Side-chain substitutions in a minibinder designed against SrrA

Target sequence, from the transcriptional regulatory protein SrrA of Eubacteriales: MDTEARAVSYEGDEIRLTLKEYELLKYFLLNPTRVFTREHLISIIWGYDFEGESRTVDMHIKTLRQKLGDAGRFIQTVRGVGYKLKSPDDKH

Starting sequence of the 87-residue minibinder: SKLFFLYNLQRLANRFSIYFEEREKGESELSEKKLFKFFKEFFKKMGIKISDKKIEKKFNKVMKLLEGKSPEEVEIDFFFNFKFLLQ

Structure prediction before any mutation:
């Protein structure tokens, strides 16, 4: 299990991510609005020969959402399919 | 917003990683000039008030600090150490 975490800071707010959580966030940020299946995410992040449960991605999505705080709501579940990132709102 | 910042930071880190990867291969599809343009646009999008001269100085420092790193190391260091690079 990846227990090492690194932090990225935004306006004094630190977001501490493990490498797997970072990889999930990265993949979503580079492919906004694209729906990825659980199997696709597992293959990319953990590798094709991953022997763990397919629910591993679900648990990482949950922790990633929690760590992102309010921004986590943009990681959306697409029932029966997988997950996507909603485009960021750039208006303030 | 937090997500908008992370979105743009990741894209910039990815562009730096691609630049270093292409340089290793002897290819120049993403030029240093274009990379600097993306770097400067990031500051503009974030509303960071800084002169073009200071942005260029920061860009040159970042490029020197990333020299010799693998594309993966470039991406990770840029993303997580960006706050330090601004100082």

The site on SrrA combined a helical face (Y22, K26, L29 and L30), neighboring strands (including R6, V8, Y10, D13 and I15) and a largely nonpolar patch (L68, A71, F74, L85 and P88). The binder met it with its N terminus, helix 1 and helix 4. All structures and effects on binding described here were computed, and none has been tested by experiment. Each mutant was built on the running best, initially the starting design, and compared with it.

Mutant 1 carried Q10→M in helix 1, where the glutamine had hydrogen-bonded to target Y22 and rested against K26, L29 and L30 of the same target helix. The substitution was predicted to stabilize the complex and was carried forward. Methionine gave up the hydrogen bond but packed against all of these residues. A flexible nonpolar chain probably suited this surface of leucines, an aromatic ring and a lysine stem better than an amide did.

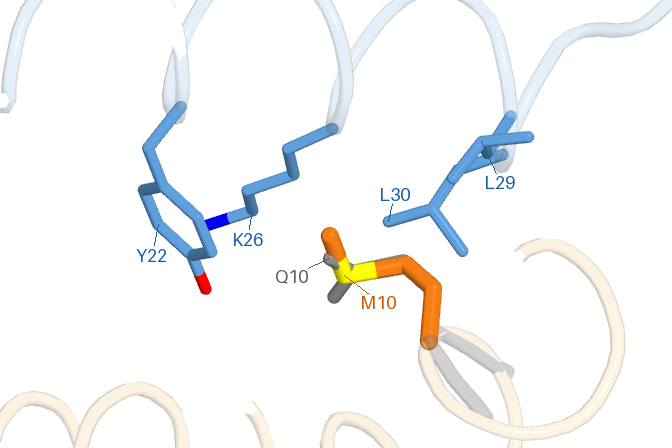
Binder Q10→M beside target Y22, K26, L29 and L30, with the old side chain gray, the new one orange and target residues blue. Only one of the repeated predictions is pictured each time, with dashes for its possible hydrogen bonds; only those that persist from model to model count as bonds in the text.

Mutant 2 combined K2→F/L6→I/M10→L in helix 1. The lysine had lain against target Y10, I15 and A71 and hydrogen-bonded to the backbone of target L68; the leucine had touched target V8 and I15, and the methionine the helical face. The modelled interaction became much weaker. Binder F2 lay along the strands without the backbone bond, I6 no longer reached target I15, and L10 missed target L29. The hydrogen bond from binder S1 to target Y10 also disappeared. Any of the substitutions could have contributed.

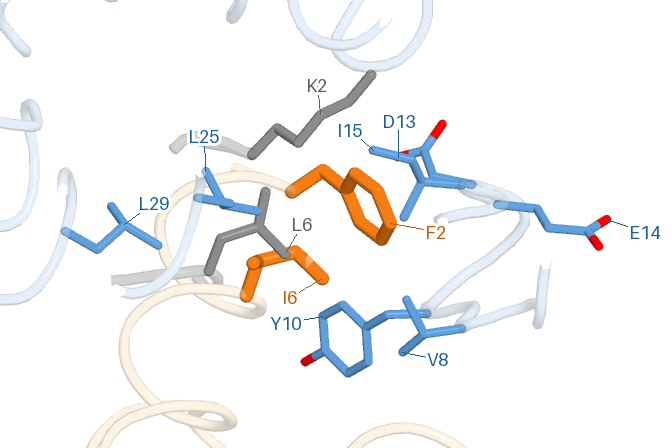
Binder K2→F/L6→I near target V8, Y10, D13 and I15.

In mutant 3, S1→Q replaced the N-terminal serine, whose backbone had hydrogen-bonded to target Y10. It came out behind in the prediction. Glutamine only grazed that tyrosine, and binder L3 lost contact with target L85. Although the missing bond belonged to the main chain, a small side chain may have helped the terminus settle where it could form.

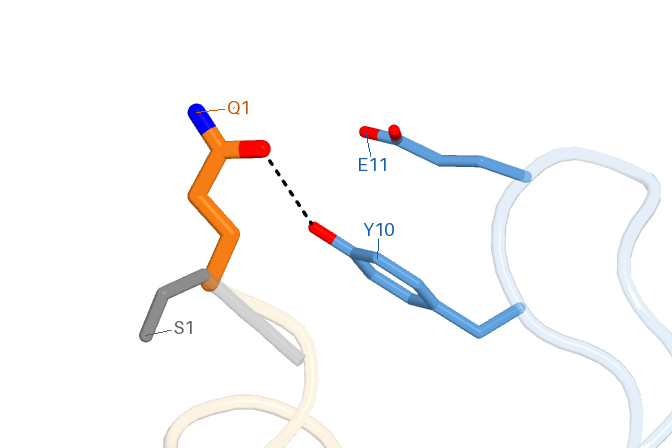
Binder S1→Q beside target Y10 and E11.

Mutant 4 introduced Y7→E/M10→F into helix 1. The tyrosine had packed against target L29 and P88, and the methionine against target Y22, K26, L29 and L30. Computed binding went down. Glutamate made only glancing contact with target L29, while phenylalanine kept target Y22 and K26 but neither leucine. Both a carboxylate beside nonpolar residues and a rigid ring in place of a flexible chain were plausible liabilities.

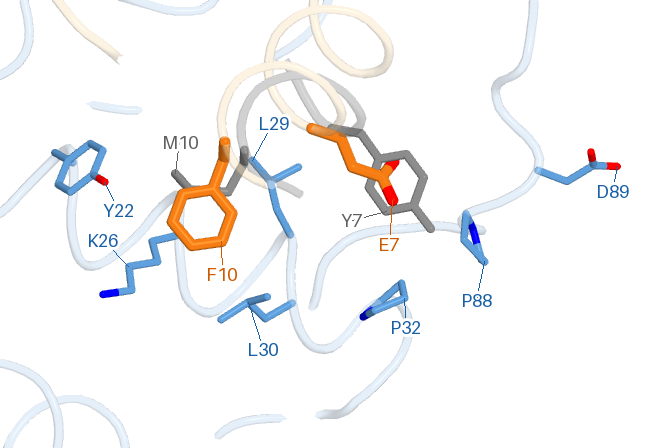
Binder Y7→E/M10→F with target Y22, K26, L29, L30 and P88.

Mutant 5 carried R11→Q/N14→H, farther along helix 1, where the arginine had brushed target L30 and the asparagine had packed against it. The pair came out ahead in the prediction and joined M10 in the running best. Binder Q11 formed a hydrogen bond to the backbone of target L29, and binder H14 stayed against target L30. The new bond may have secured this edge of the interface, or the histidine ring may have covered the leucine better; neither substitution was tried alone.

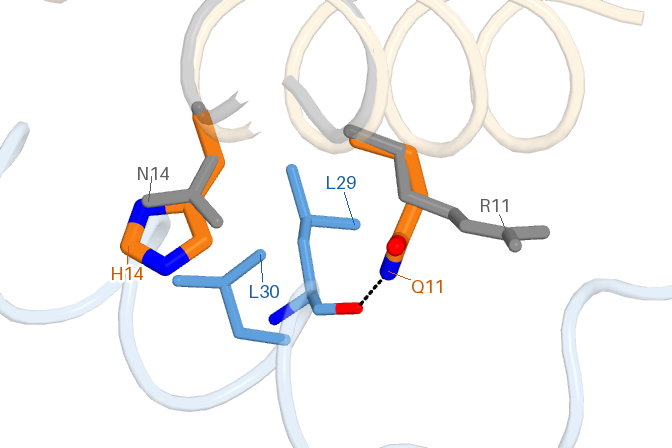
Binder R11→Q/N14→H next to target L29 and L30.

Mutant 6 made the single substitution F5→I at a helix 1 residue that had rested on target Y10. It was predicted to destabilize the complex greatly. Isoleucine still touched the tyrosine, but binder S1 lost its hydrogen bond there and binder L6 parted from target V8. The broad phenyl ring probably positioned the start of the helix in a way that a shorter, branched side chain could not.

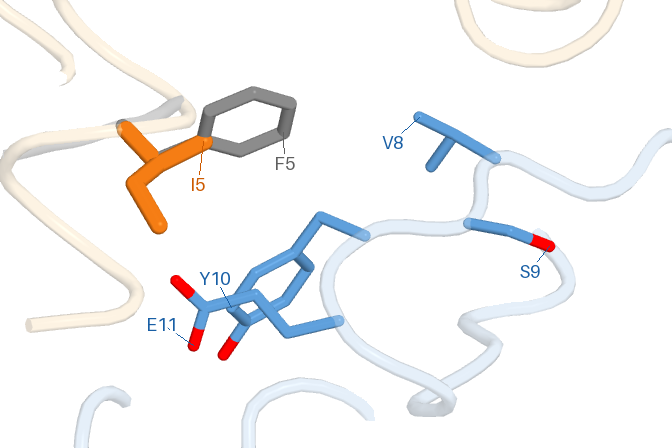
Binder F5→I alongside target V8, S9, Y10 and E11.

Mutant 7, K2→F/F80→D, altered both contacting helices. The lysine had spanned target Y10, I15, A71 and the L68 backbone, while the phenylalanine in helix 4 had nestled among target R6, A7, V8, L17 and Y22. Computed binding fell sharply. Binder F2 lacked the backbone bond, and D80 retained only target R6, forming a salt bridge as binder D77 lost its own to that arginine. Exchanging one ion pair for another probably did little to offset the lost packing, although both substitutions may have been costly.

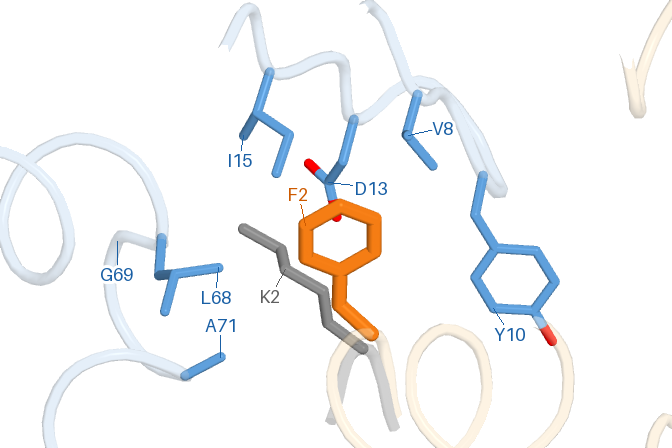
Binder K2→F among target Y10, D13, I15, L68 and A71.

Mutant 8 paired K2→Y/E75→L. The lysine had linked the target strands to the backbone of target L68, and the glutamate in helix 4 had made a hydrogen bond to target Y22 and a salt bridge with target K26. The pair was expected to hurt severely. No reliable binding pose emerged, so new contacts could not be assigned. Removing charged groups with polar partners on both helices offered a possible explanation.

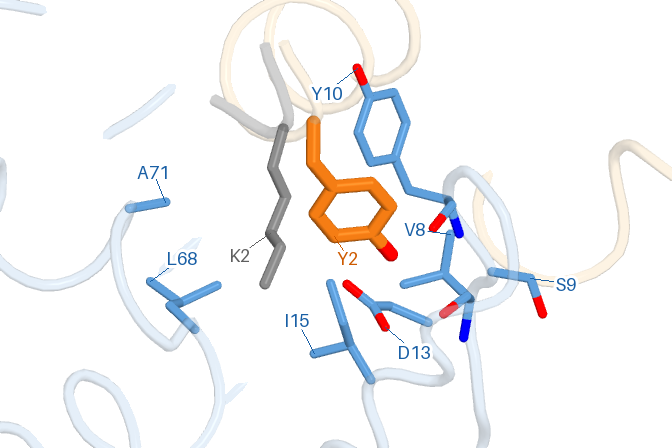
Binder K2→Y, laid onto the earlier design's pose, near target Y10, D13, I15 and L68.

Mutant 9 carried K2→R/L6→A/F79→V. Besides the lysine's contacts around target Y10 and L68, this involved the packing of binder L6 on target V8 and I15 and of binder F79, in helix 4, on target V8 and Y22. The mutant came out far behind in the prediction, and its placement on SrrA was uncertain. Shrinking two side chains that converged on target V8 may have hollowed out the interface, though the arginine's share was unresolved.

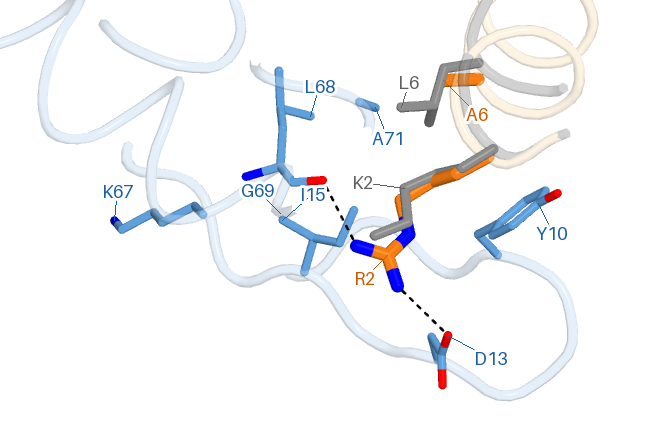
Binder K2→R/L6→A with target Y10, D13, I15, L68 and A71.

In mutant 10, R15→S shortened a helix 1 residue that had made no persistent contact with SrrA. Computed binding was essentially unchanged, and the running best kept its arginine. Serine likewise found no steady partner, suggesting that the position lay beyond the binding face.

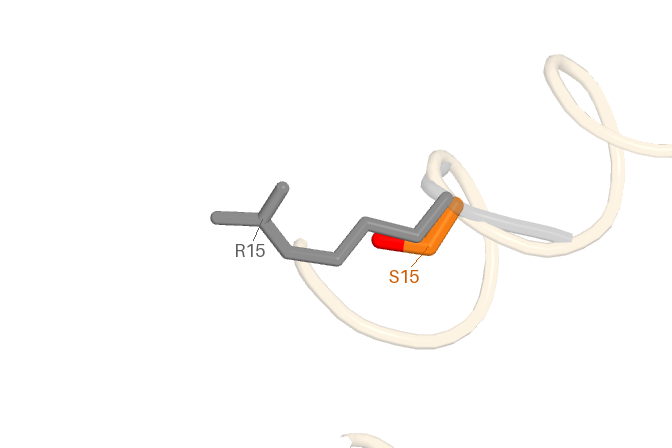
Binder R15→S, with no target residue near enough to be drawn.

Mutant 11 combined K2→R/I76→W. The lysine had contacted target Y10, I15, A71 and the L68 backbone, and the isoleucine in helix 4 had touched target R6 and Y22. The modelled interaction got weaker. Arginine preserved the lysine's contacts and formed a salt bridge with target D13, as lysine had in the starting design, while tryptophan additionally reached target L19. Binder L6, however, lost target I15. The bulkier residues may have displaced helix 1 a little, but the contacts did not clearly explain the result.

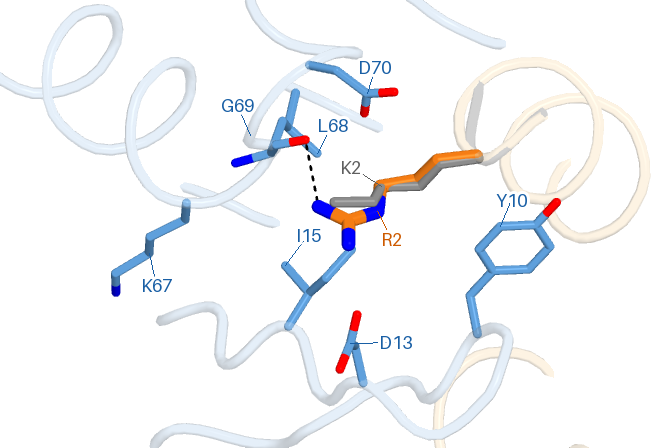
Binder K2→R beside target Y10, D13, I15 and L68.

Mutant 12 introduced S1→K/I76→Q/F80→I. The serine backbone had bonded to target Y10, the isoleucine had lain against target R6 and Y22, and the phenylalanine had sat between the target strands and Y22. The set was predicted to be strongly destabilizing. With no dependable pose to inspect, loss of the large ring at binder position 80 and disturbance of the N terminus remained only candidate causes.

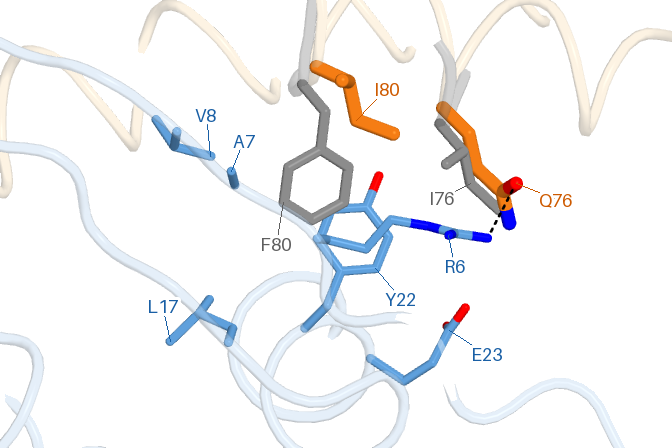
Binder I76→Q/F80→I near target R6, A7, V8, L17 and Y22.

Mutant 13 carried E41→D in helix 2, where the glutamate had no lasting contact with the target. It came out about level in the prediction and was not retained. Aspartate kept the negative charge and also stayed clear of SrrA, so the interface presumably felt little difference.

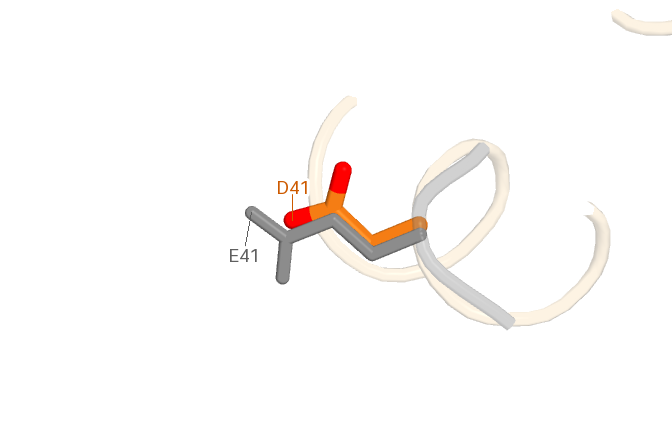
Binder E41→D, too far from the target for any of its residues to be drawn.

Mutant 14 contained F80→I alone, replacing the ring that had touched target R6, A7, V8, L17 and Y22. The modelled interaction became far weaker, and the binder could not be placed with confidence. Nonpolar character alone was apparently insufficient here, probably because isoleucine lacked the reach and flat surface to span the strands and the helix. This substitution could by itself have accounted for the outcome of mutant 12.

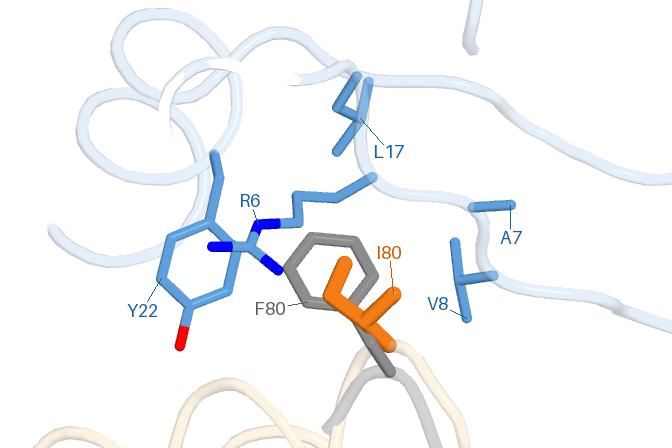
Binder F80→I among target R6, A7, V8, L17 and Y22.

Mutant 15 exchanged three aromatic residues through F5→L/Y7→H/F80→Y. The first had covered target Y10, the second target L29 and P88, and the third the surface around target V8 and L17. Computed binding dropped steeply, leaving no trustworthy pose. Loss of the ring at binder position 5 echoed mutant 6, and the histidine and added hydroxyl may have brought polar groups into nonpolar surroundings, but these effects could not be separated.

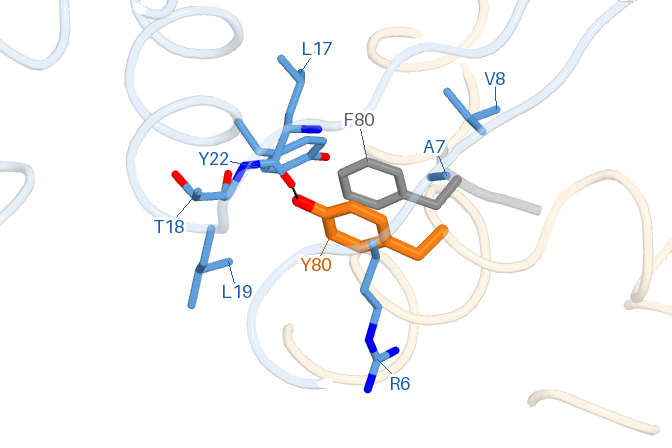
Binder F80→Y with target R6, V8, L17, L19 and Y22.

In mutant 16, M10→F was made on its own, at the methionine lying across target Y22, K26, L29 and L30. It was expected to hurt binding. Phenylalanine kept the lysine and leucines but missed target Y22, while binder L6 lost target V8 and binder Q11 lost its bond to the target L29 backbone. Together with mutant 4, this suggested that a rigid ring could not follow the whole helical face as methionine did.

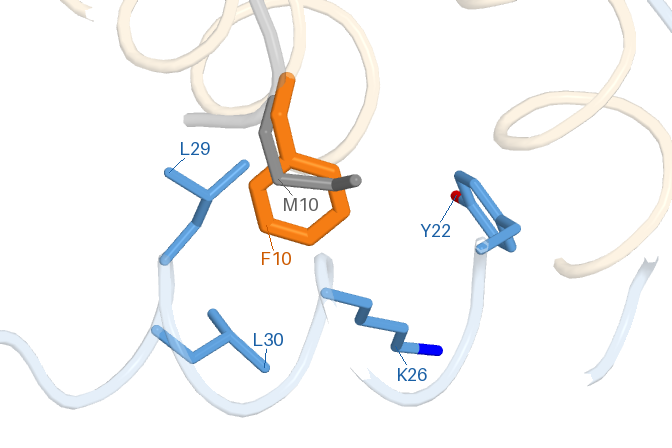
Binder M10→F against target Y22, K26, L29 and L30.

Mutant 17 carried L3→T near the start of helix 1, where leucine had packed against target F74 and P88. It fell far behind the running best in the prediction. Threonine merely skimmed target A71, F74 and P88, and was probably too short and too polar to fill this hydrophobic patch.

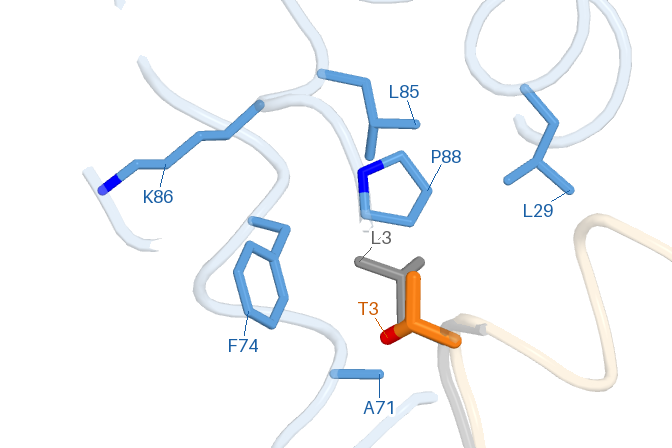
Binder L3→T facing target A71, F74, L85 and P88.

Mutant 18 changed neighbors in helix 1 through L6→N/Y7→W. The leucine had contacted target V8 and I15, and the tyrosine target L29 and P88. A large destabilization of the complex was predicted, and the binding geometry was left unresolved. An amide between aliphatic target residues would have lacked hydrogen-bond partners, and the larger indole may have crowded its surroundings; either could have been responsible.

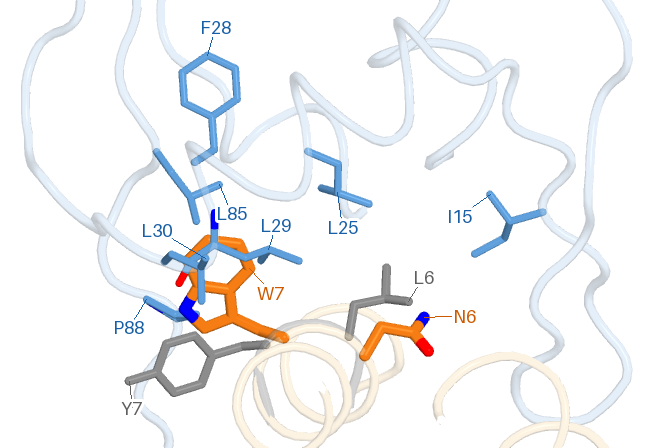
Binder L6→N/Y7→W, laid onto the earlier design's pose, near target I15, L25, L29 and P88.

Mutant 19 combined L3→M/V62→A/I76→Q. The leucine had touched target F74 and P88, the valine in helix 3 had no regular target partner, and the isoleucine had met target R6 and Y22. Computed binding went up, and all three substitutions were kept. Methionine held the leucine's contacts and extended to target A71 and L85, whereas alanine remained off the interface and glutamine retained only target Y22. Fuller occupation of the nonpolar patch was a plausible reason, consistent with the threonine result, but no mutant isolated it.

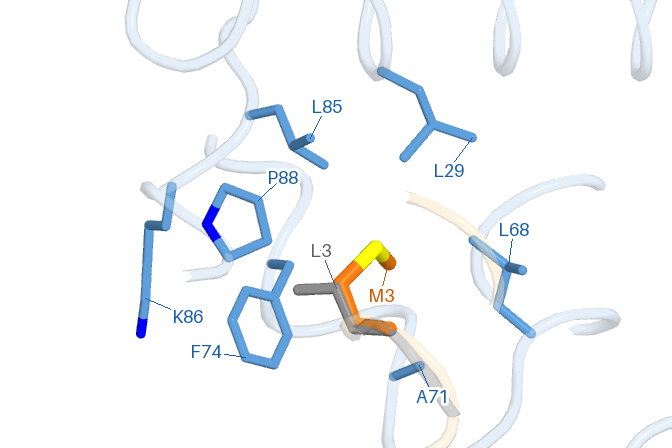
Binder L3→M facing target A71, F74, L85 and P88.

Mutant 19 was the best design overall. It differed from the start by L3→M/Q10→M/R11→Q/N14→H/V62→A/I76→Q and came out far ahead of it in the prediction, with a confidently modelled interface.

Final binder sequence: SKMFFLYNLMQLAHRFSIYFEEREKGESELSEKKLFKFFKEFFKKMGIKISDKKIEKKFNKAMKLLEGKSPEEVEQDFFFNFKFLLQ

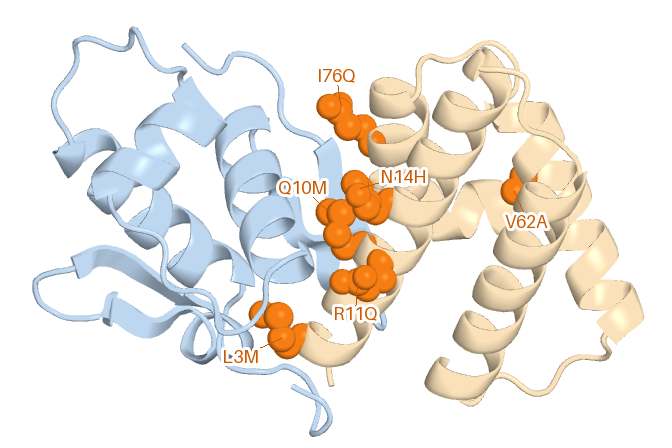
The whole final complex, with the target pale blue, the binder pale orange and side chains that differ from the start as orange spheres.

Taken together, the predictions favored a binder that covered SrrA with closely fitted nonpolar side chains from helices 1 and 4. They favored phenylalanine at binder position 5, against target Y10, and at position 80, between target V8, L17 and Y22; isoleucine replaced neither. Binder position 3 called for a long nonpolar chain on the patch around target F74, and position 10 for flexible methionine, over glutamine or phenylalanine, on the helical face. Binder L6, Y7 and F79 completed this surface, although they were only ever changed alongside other residues.

Around that core, the favored design kept polar anchors: a small binder S1 with its backbone bonded to target Y10, K2 reaching target D13 and the L68 backbone, Q11 bonded to the target L29 backbone, E75 engaging target Y22 and K26, and D77 paired with target R6. Of these, only S1 was varied alone. The predictions argued against shortening the core side chains or making them polar, and more tentatively against aromatic residues at binder position 2, while the substitutions at noncontacting positions 15 and 41 made little difference.